# A nanobody against YhbY, substitution by substitution

The target was YhbY, a ribosome assembly RNA-binding protein from Bacillota: MITGKQRAYLRKMAHQLEPIFQIGKEGVTDAFIDGLNKALTKREILKVHILETAMLDTRDTCNYVAERLGAEPVQAIGNKFIIYRKSDEEKYRKIELPRK

The starting binder was a 120-residue nanobody: QVQLQESGGGLVQAGGSLRLSCAASGSGFIILKMGWYRQAPGKEREQVAGIFDDGIIRYADSVKGRFTISRDNDTVYLQMNSLKPEDTAVYYCAAFVTSPTEPHRIRRYWGQGTQVTVSS

Backbone model:
Amino acid sequence: MITGKQRAYLRKMAHQLEPIFQIGKEGVTDAFIDGLNKALTKREILKVHILETAMLDTRDTCNYVAERLGAEPVQAIGNKFIIYRKSDEEKYRKIELPRK
Amino acid sequence: QVQLQESGGGLVQAGGSLRLSCAASGSGFIILKMGWYRQAPGKEREQVAGIFDDGIIRYADSVKGRFTISRDNDTVYLQMNSLKPEDTAVYYCAAFVTSPTEPHRIRRYWGQGTQVTVSS
């Protein structure tokens, strides 16, 4: 579990990210989870856009998705959320969190 | 719609064991995940253990090897062994659910919590 200081660092880093995934009216599907898992391994941090038509609660959706993936919820505001997971493949590890 | 009732908390000496249980009740829900979270005074609530409807199980590193989560229908259990004073917290059961009419809409519900106190 990351600290509040580390979460703040990640929010700052991710502020300018463009969403690369969307959740539409079909909600959180197995295909979506599988795609997100692969992307997290390579990118470690990513932003998800919840389309208005999905009619989802951003915070509950973020937390469920993060917990399912073994990822950390970084931010859930409006119709977007950010999750982080340290890559288990050394070649993709690029994010260094501040020490506690 | 969904009600969660924890039980099994209490006072135990370090090195002891406790078994928590949590029953989900109500109508019109589908459980996607059940799990245990804990909150010590002055700290943020943290995930302890979770079990998903597809059988995936996840543990916090601090409890791995000491705690075991299991599920039987709509009841989830947490076997806590080798308890330490730092395990002292209010333990909350939670469930992520959907409904048959809105199966894509995920919501999290919380129990009221049960106190676990580990004395040295």

The site centred on a target helix carrying Asp60, Asn63, Tyr64, Glu67 and Arg68, with loops alongside. All three of the nanobody's binding loops, CDR1, CDR2 and CDR3, reached it, as did part of the framework. Numbering is sequential along each chain and follows no antibody scheme.

All structures and outcomes here were computed, and none was measured. Each variant was made from, and compared with, the best design up to that point, called the baseline. Substitutions were always in the binder.

## His104Asn

The first variant had asparagine in place of His104 in CDR3, and was predicted to be a much stronger binder. Histidine had only grazed the target's Lys25–Gly27 loop, Ala54 and Leu56. Asparagine hydrogen-bonded to the Lys25 backbone and rested against Gly27, its compact amide apparently well suited to exposed main chain. This became the baseline.

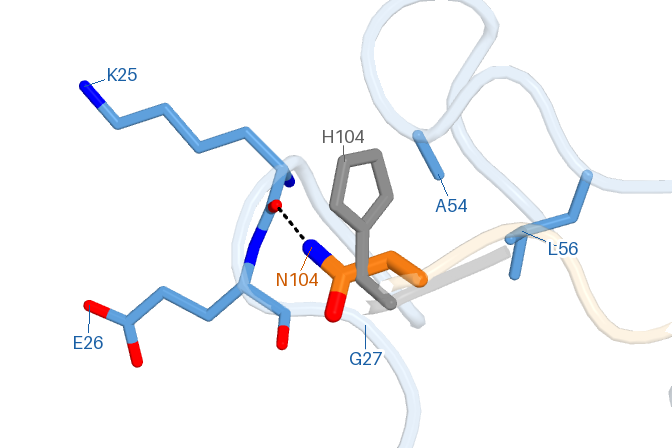
His104Asn beside target Lys25, Glu26 and Gly27, with the old side chain gray, the new one orange and target residues blue. Throughout, dashed lines are the polar contacts of just the one model drawn; the description keeps to bonds found in a majority of the models.

## Leu32Phe, Asp54Tyr and Arg58Gly

Carrying phenylalanine in place of Leu32, tyrosine in place of Asp54 and glycine in place of Arg58, the binder was expected to be far weaker. No reliable pose emerged. In CDR1, Leu32 had lain against target Tyr64. In CDR2, Asp54 had formed a salt bridge with target Arg68, and Arg58 had hydrogen-bonded to the target's Glu67 and Arg68 backbone. The new side chains could supply neither that acidic charge nor those donors.

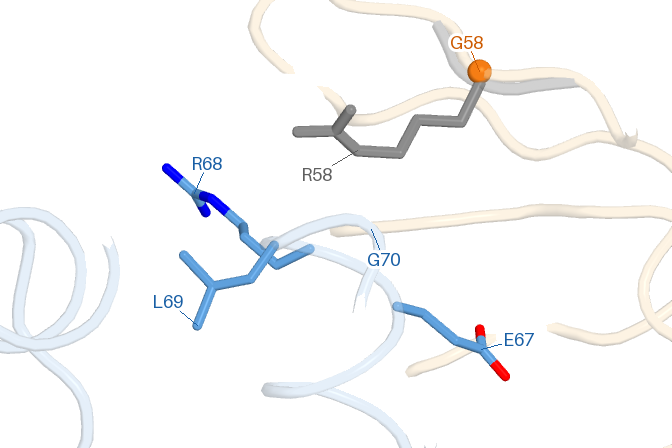
Arg58Gly near target Glu67, Arg68 and Gly70, with the variant laid onto the earlier pose.

## Arg58Asp and Arg108Lys

For aspartate in place of Arg58 and lysine in place of Arg108, predicted binding was much lower. Asp58 lost the backbone hydrogen bonds and merely brushed target Glu67, a like charge. Lys108 in CDR3 kept the salt bridge to Glu67 and its main-chain bond to target Asp60, but no longer packed against target Asn63. Binder Gln47 and Phe52 also came away from Glu67, suggesting a wider loosening.

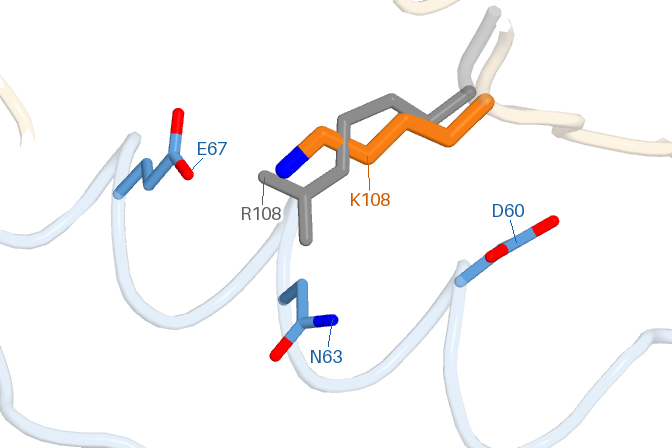
Arg108Lys with target Asp60, Asn63 and Glu67.

## Phe96Gln and Arg105Tyr

Given glutamine in place of Phe96 and tyrosine in place of Arg105, both in CDR3, modelled binding dropped sharply, and the binder could not be placed with confidence. Phe96 had covered target Asn63, Tyr64 and Glu67, whereas Arg105 had only skimmed target Met55 and Leu56. Losing the broad ring was the likelier cause, though this was not isolated.

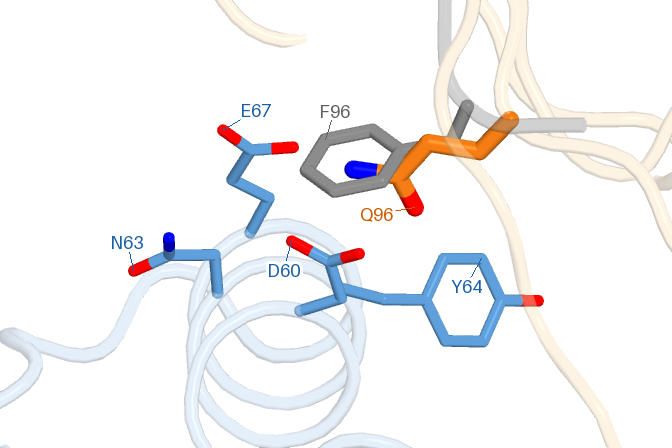
Phe96Gln facing target Asn63, Tyr64 and Glu67.

## Phe52Leu and Asp53Ser

The variant with leucine in place of Phe52 and serine in place of Asp53 was predicted to be much weaker. Its pose was uncertain. Phe52 had spanned target Tyr64, Glu67 and Arg68 from CDR2, while Asp53 hardly reached Arg68. Leucine is also hydrophobic, but may have lacked the flat face needed to cover all three.

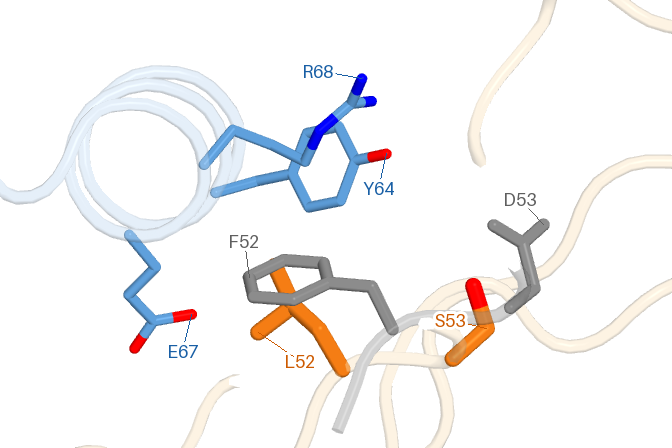
Phe52Leu and Asp53Ser near target Tyr64, Glu67 and Arg68.

## Phe52Leu and Asp54Gln

With leucine in place of Phe52 and glutamine in place of Asp54, the binder was again expected to be far weaker, and had no dependable pose. Both the ring against target Arg68 and the charge paired with it were gone. Leu52 was common to this variant and the previous one, which cast suspicion on it without proving the case.

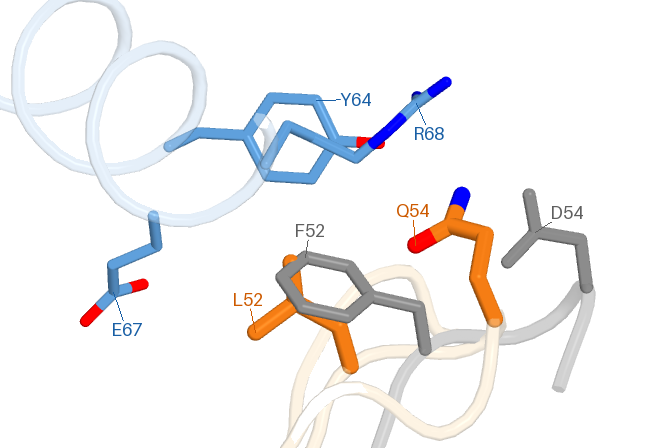
Phe52Leu and Asp54Gln near target Tyr64, Glu67 and Arg68.

## Asn104Leu

For leucine in place of Asn104, computed binding was lower. Leucine packed against target Glu26, giving up the hydrogen bond to the Lys25 backbone and the contact with Gly27. Since the two side chains are similar in size, the loop seemed to reward the amide's polarity.

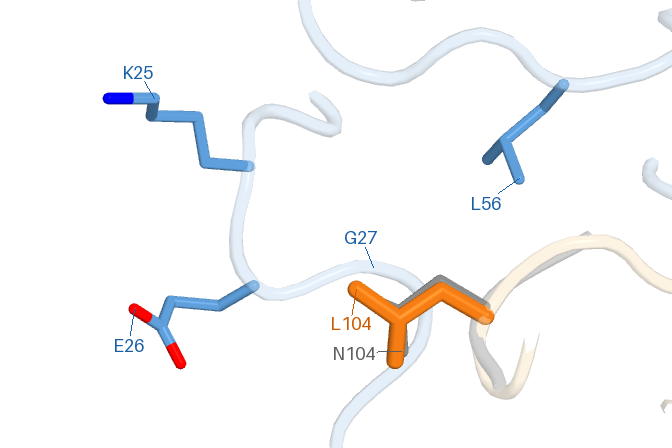
Asn104Leu beside target Lys25, Glu26 and Gly27.

## Leu32Gly and Arg107Lys

Given glycine in place of Leu32 and lysine in place of Arg107, predicted binding fell steeply, leaving no trustworthy pose. Arg107 in CDR3 had scarcely met target Asp60, and lysine preserved its charge. Glycine looked the more disruptive change, removing the side chain against target Tyr64 and perhaps loosening CDR1.

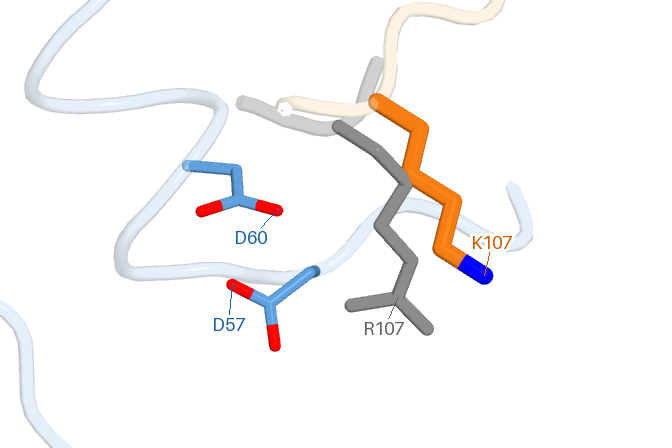
Arg107Lys near target Asp57 and Asp60.

## Asp54Glu

The variant with glutamate in place of Asp54 was modelled as the weaker binder. Both acids formed the salt bridge with target Arg68, so the contacts did not explain the difference. The longer, more flexible side chain may have cost more to hold in position.

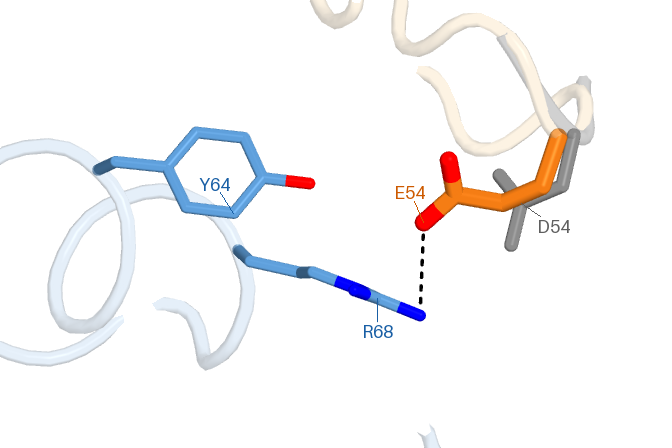
Asp54Glu with target Tyr64 and Arg68.

## Leu32Arg, Arg107Gln and Arg108Met

Carrying arginine in place of Leu32, glutamine in place of Arg107 and methionine in place of Arg108, the binder was predicted to be far weaker. Arg32 still lay against target Tyr64, and Gln107 made no lasting contact. Met108 packed on target Asp60 but lost the main-chain bond to it, the Asn63 contact and the Glu67 salt bridge.

Elsewhere, binder Asp53 gained a salt bridge with target Arg68, and Asn104 engaged target Val28. These gains apparently did not offset the losses, which also included the links from framework Glu44 and Glu46 to target Arg7 and Met1, and from Phe96 to Asn63.

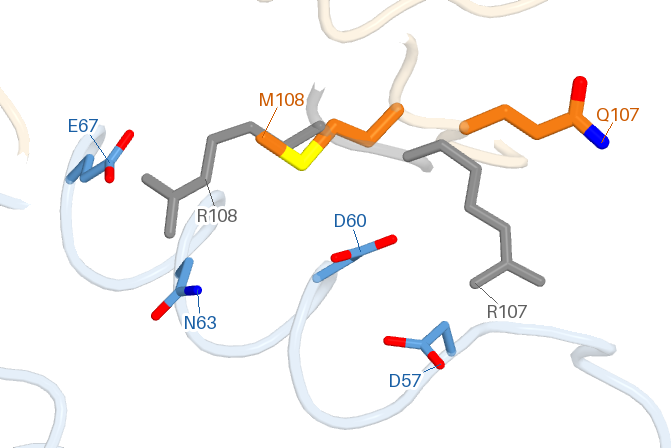
Arg108Met and Arg107Gln near target Asp60, Asn63 and Glu67.

## Phe96Tyr and Arg105Leu

For tyrosine in place of Phe96 and leucine in place of Arg105, predicted binding was higher. Tyrosine kept the ring against target Asn63, Tyr64 and Glu67 and added a hydrogen bond to Glu67. Leu105 made a hydrophobic contact with target Leu56, which arginine had only skimmed. Either could have helped, and both entered the baseline.

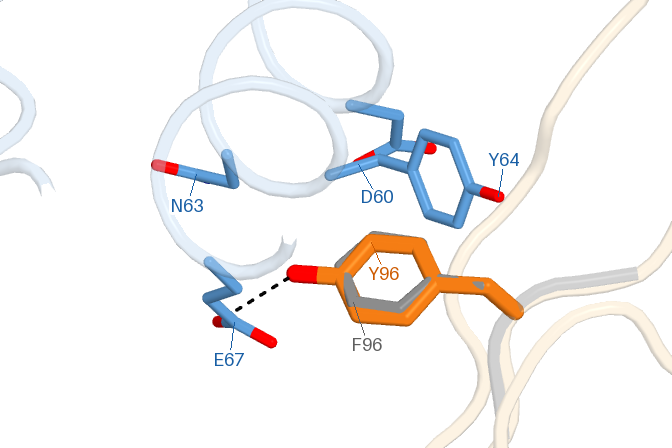
Phe96Tyr facing target Asn63, Tyr64 and Glu67.

## Ile30Thr, Lys33Ala and Thr101Ser

Given threonine in place of Ile30, alanine in place of Lys33 and serine in place of Thr101, modelled binding rose. Positions 30 in CDR1 and 101 in CDR3 had no persistent target contact before or after. Ala33 gave up a salt bridge with target Glu67 and only grazed Tyr64. The contacts did not account for the gain, but that bridge was evidently dispensable here. All three substitutions were carried forward.

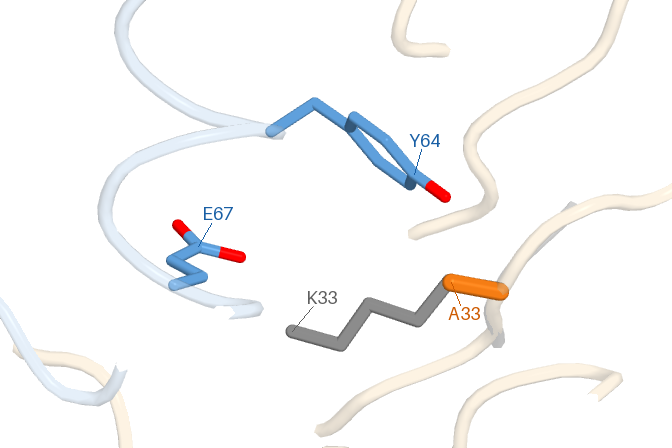
Lys33Ala near target Tyr64 and Glu67.

## Arg58Tyr, Asn104Ala and Ile106Trp

The variant with tyrosine in place of Arg58, alanine in place of Asn104 and tryptophan in place of Ile106 was predicted to be much weaker. It docked differently, with Tyr58 against target Phe21 and Phe32, and Trp106 among target Leu17, Ile20, Arg43 and Leu46. Ile106 had fitted against target Val28 and Tyr64, where tryptophan may have been too bulky. Arg58's bond to the target's Arg68 backbone was lost too, as were Asn104's to Lys25 and, in this baseline, Glu26.

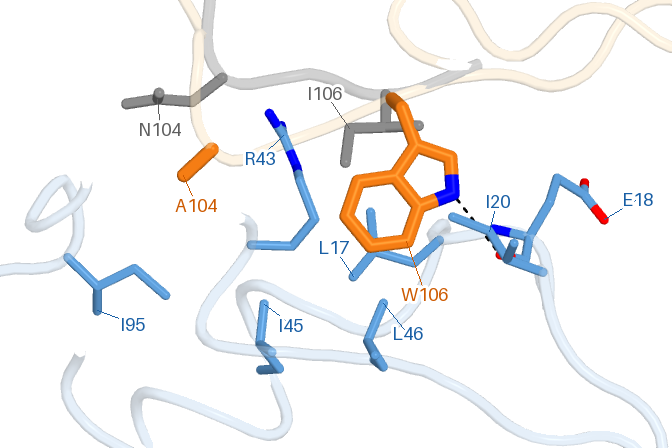
Ile106Trp and Asn104Ala near target Leu17, Ile20, Arg43 and Leu46, with the old binder laid onto the new pose.

## Tyr96His

With histidine in place of Tyr96, the binder was expected to be weaker. Histidine retained the packing on target Asn63, Tyr64 and Glu67, and even the hydrogen bond to Glu67. With the same partners before and after, one could only infer that the smaller, more polar ring covered the helix less well.

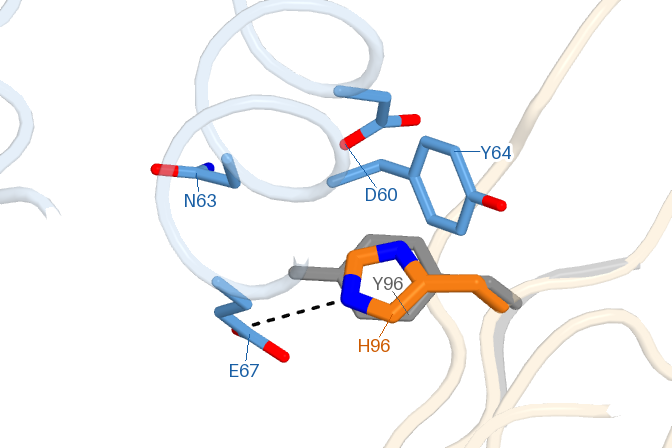
Tyr96His facing target Asn63, Tyr64 and Glu67.

## Phe52Thr and Arg58Leu

For threonine in place of Phe52 and leucine in place of Arg58, computed binding was much lower, with no convincing pose. Threonine was probably too small to span target Tyr64, Glu67 and Arg68. Leucine could not replace arginine's hydrogen bond to the Arg68 backbone, beside target Gly70 at the end of the helix.

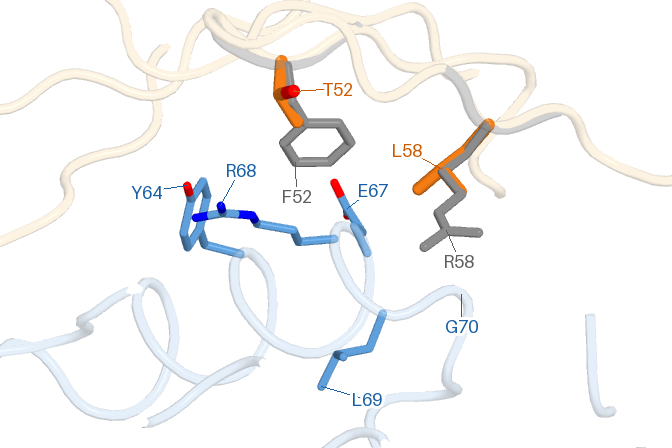
Arg58Leu and Phe52Thr near target Tyr64, Arg68 and Gly70, with the variant laid onto the earlier pose.

## Ile56Thr, Tyr96His and Asn104His

Given threonine in place of Ile56, histidine in place of Tyr96 and histidine in place of Asn104, predicted binding dropped heavily. Position 56 in CDR2 lost a marginal contact with target Arg68, while His96 kept tyrosine's partners. His104 touched target Gly27 but no longer bonded to the Lys25 and Glu26 backbone, and binder Arg108 lost its bond to target Asp60. His96 alone had cost less, so the reversion at 104 plausibly deepened the loss.

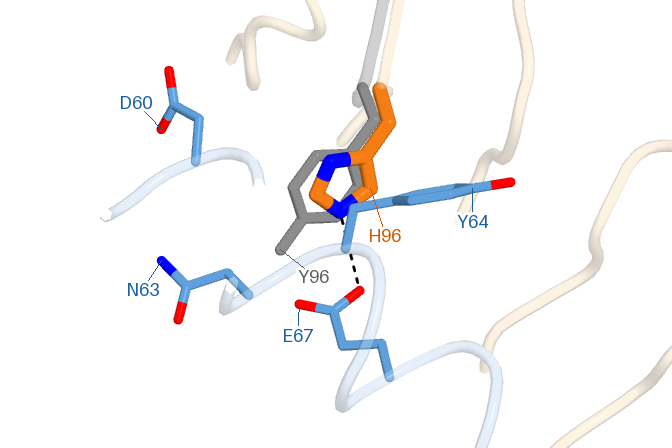
Tyr96His with target Asp60, Asn63, Tyr64 and Glu67.

## Tyr96Phe, Asn104His and Arg107Leu

The variant with phenylalanine in place of Tyr96, histidine in place of Asn104 and leucine in place of Arg107 was modelled as far weaker. Phe96 kept the packing but lost the hydrogen bond to target Glu67, although framework Gln47 gained one. His104 left the Lys25 loop and bonded to the backbone of target Glu52, while position 107 remained peripheral. Undoing parts of two earlier gains probably explained the result.

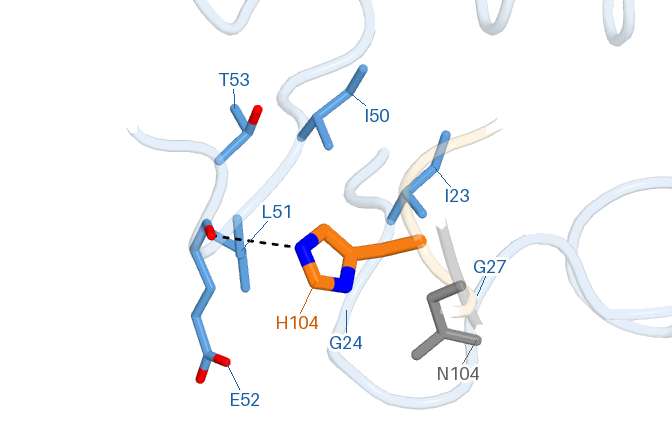
Asn104His near target Gly27 and Glu52, with the old binder laid onto the new pose.

## Leu32Met, Arg58Tyr and Arg108Lys

Carrying methionine in place of Leu32, tyrosine in place of Arg58 and lysine in place of Arg108, the binder was predicted to be much weaker. No pose was well supported. Methionine and lysine were conservative choices, but the three old side chains had gripped target Tyr64, the Arg68 backbone and Glu67 respectively. Disturbing them together may have been too much.

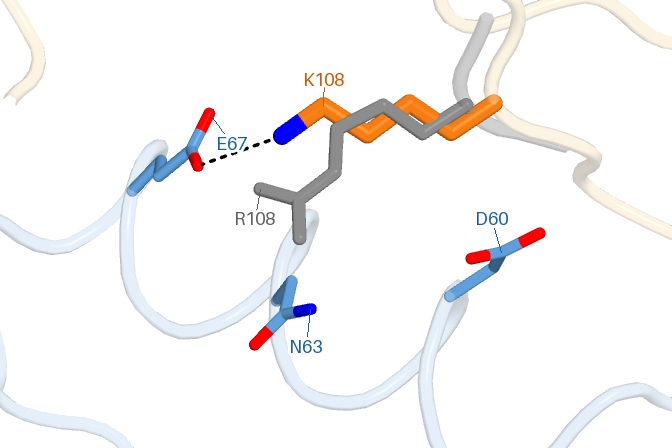
Arg108Lys near target Asp60, Asn63 and Glu67.

## Leu32Tyr and Arg108Ser

For tyrosine in place of Leu32 and serine in place of Arg108, expected binding was far lower, and the pose was unresolved. Serine lacked the charge and reach that had paired arginine with target Glu67, and a ring at 32 may have crowded target Tyr64. Their effects could not be separated.

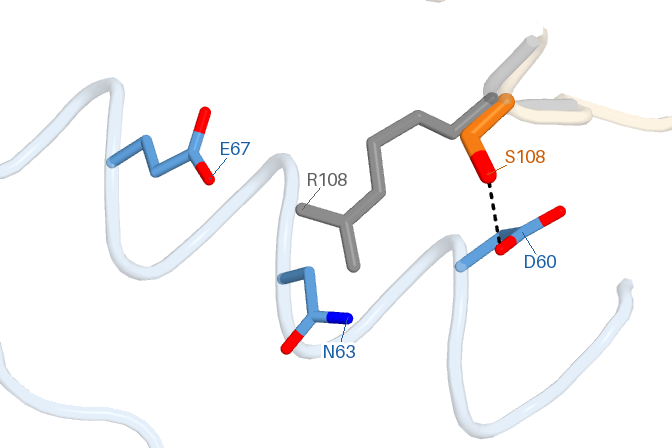
Arg108Ser near target Asp60, Asn63 and Glu67.

## The resulting design and the target's preferences

The best design carried Thr30, Ala33, Tyr96, Ser101, Asn104 and Leu105. It had a confidently modelled interface and was predicted to bind far more strongly than the starting nanobody.

Its sequence was: QVQLQESGGGLVQAGGSLRLSCAASGSGFTILAMGWYRQAPGKEREQVAGIFDDGIIRYADSVKGRFTISRDNDTVYLQMNSLKPEDTAVYYCAAYVTSPSEPNLIRRYWGQGTQVTVSS

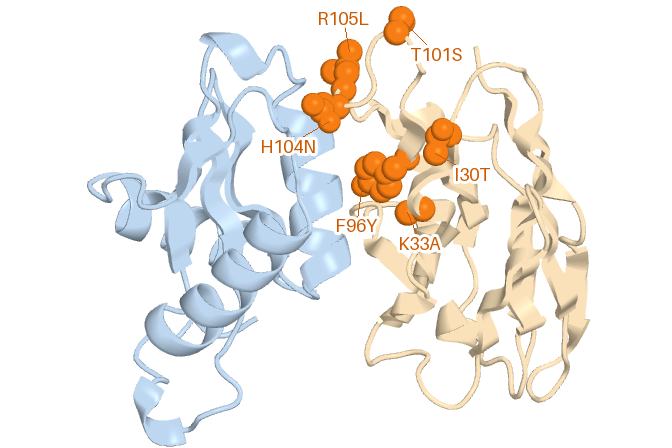
The final complex, with the target pale blue, the binder pale orange and side chains that differ from the start shown as orange spheres.

The predictions favored a hydrophobic cover for target Tyr64, made of binder Leu32, Phe52, Tyr96 and Ile106, with large aromatic rings at 52 and 96. Around it they favored specific polar partners: a short acid at 54 for target Arg68, arginine at 58 for that residue's backbone, and arginine at 108 for target Glu67, which also accepted hydrogen bonds from Tyr96 and framework Tyr37. At the edge, the clearest preference was a small amide at 104 for the target's Lys25–Glu26 backbone, while leucine at 105 sat well against target Leu56.

The single substitutions argued for avoiding histidine or leucine at 104, glutamate at 54 and histidine at 96. Every variant that altered Leu32, Phe52, Arg58, Ile106 or Arg108 was predicted to bind far more weakly, so these are best kept, although none was changed alone.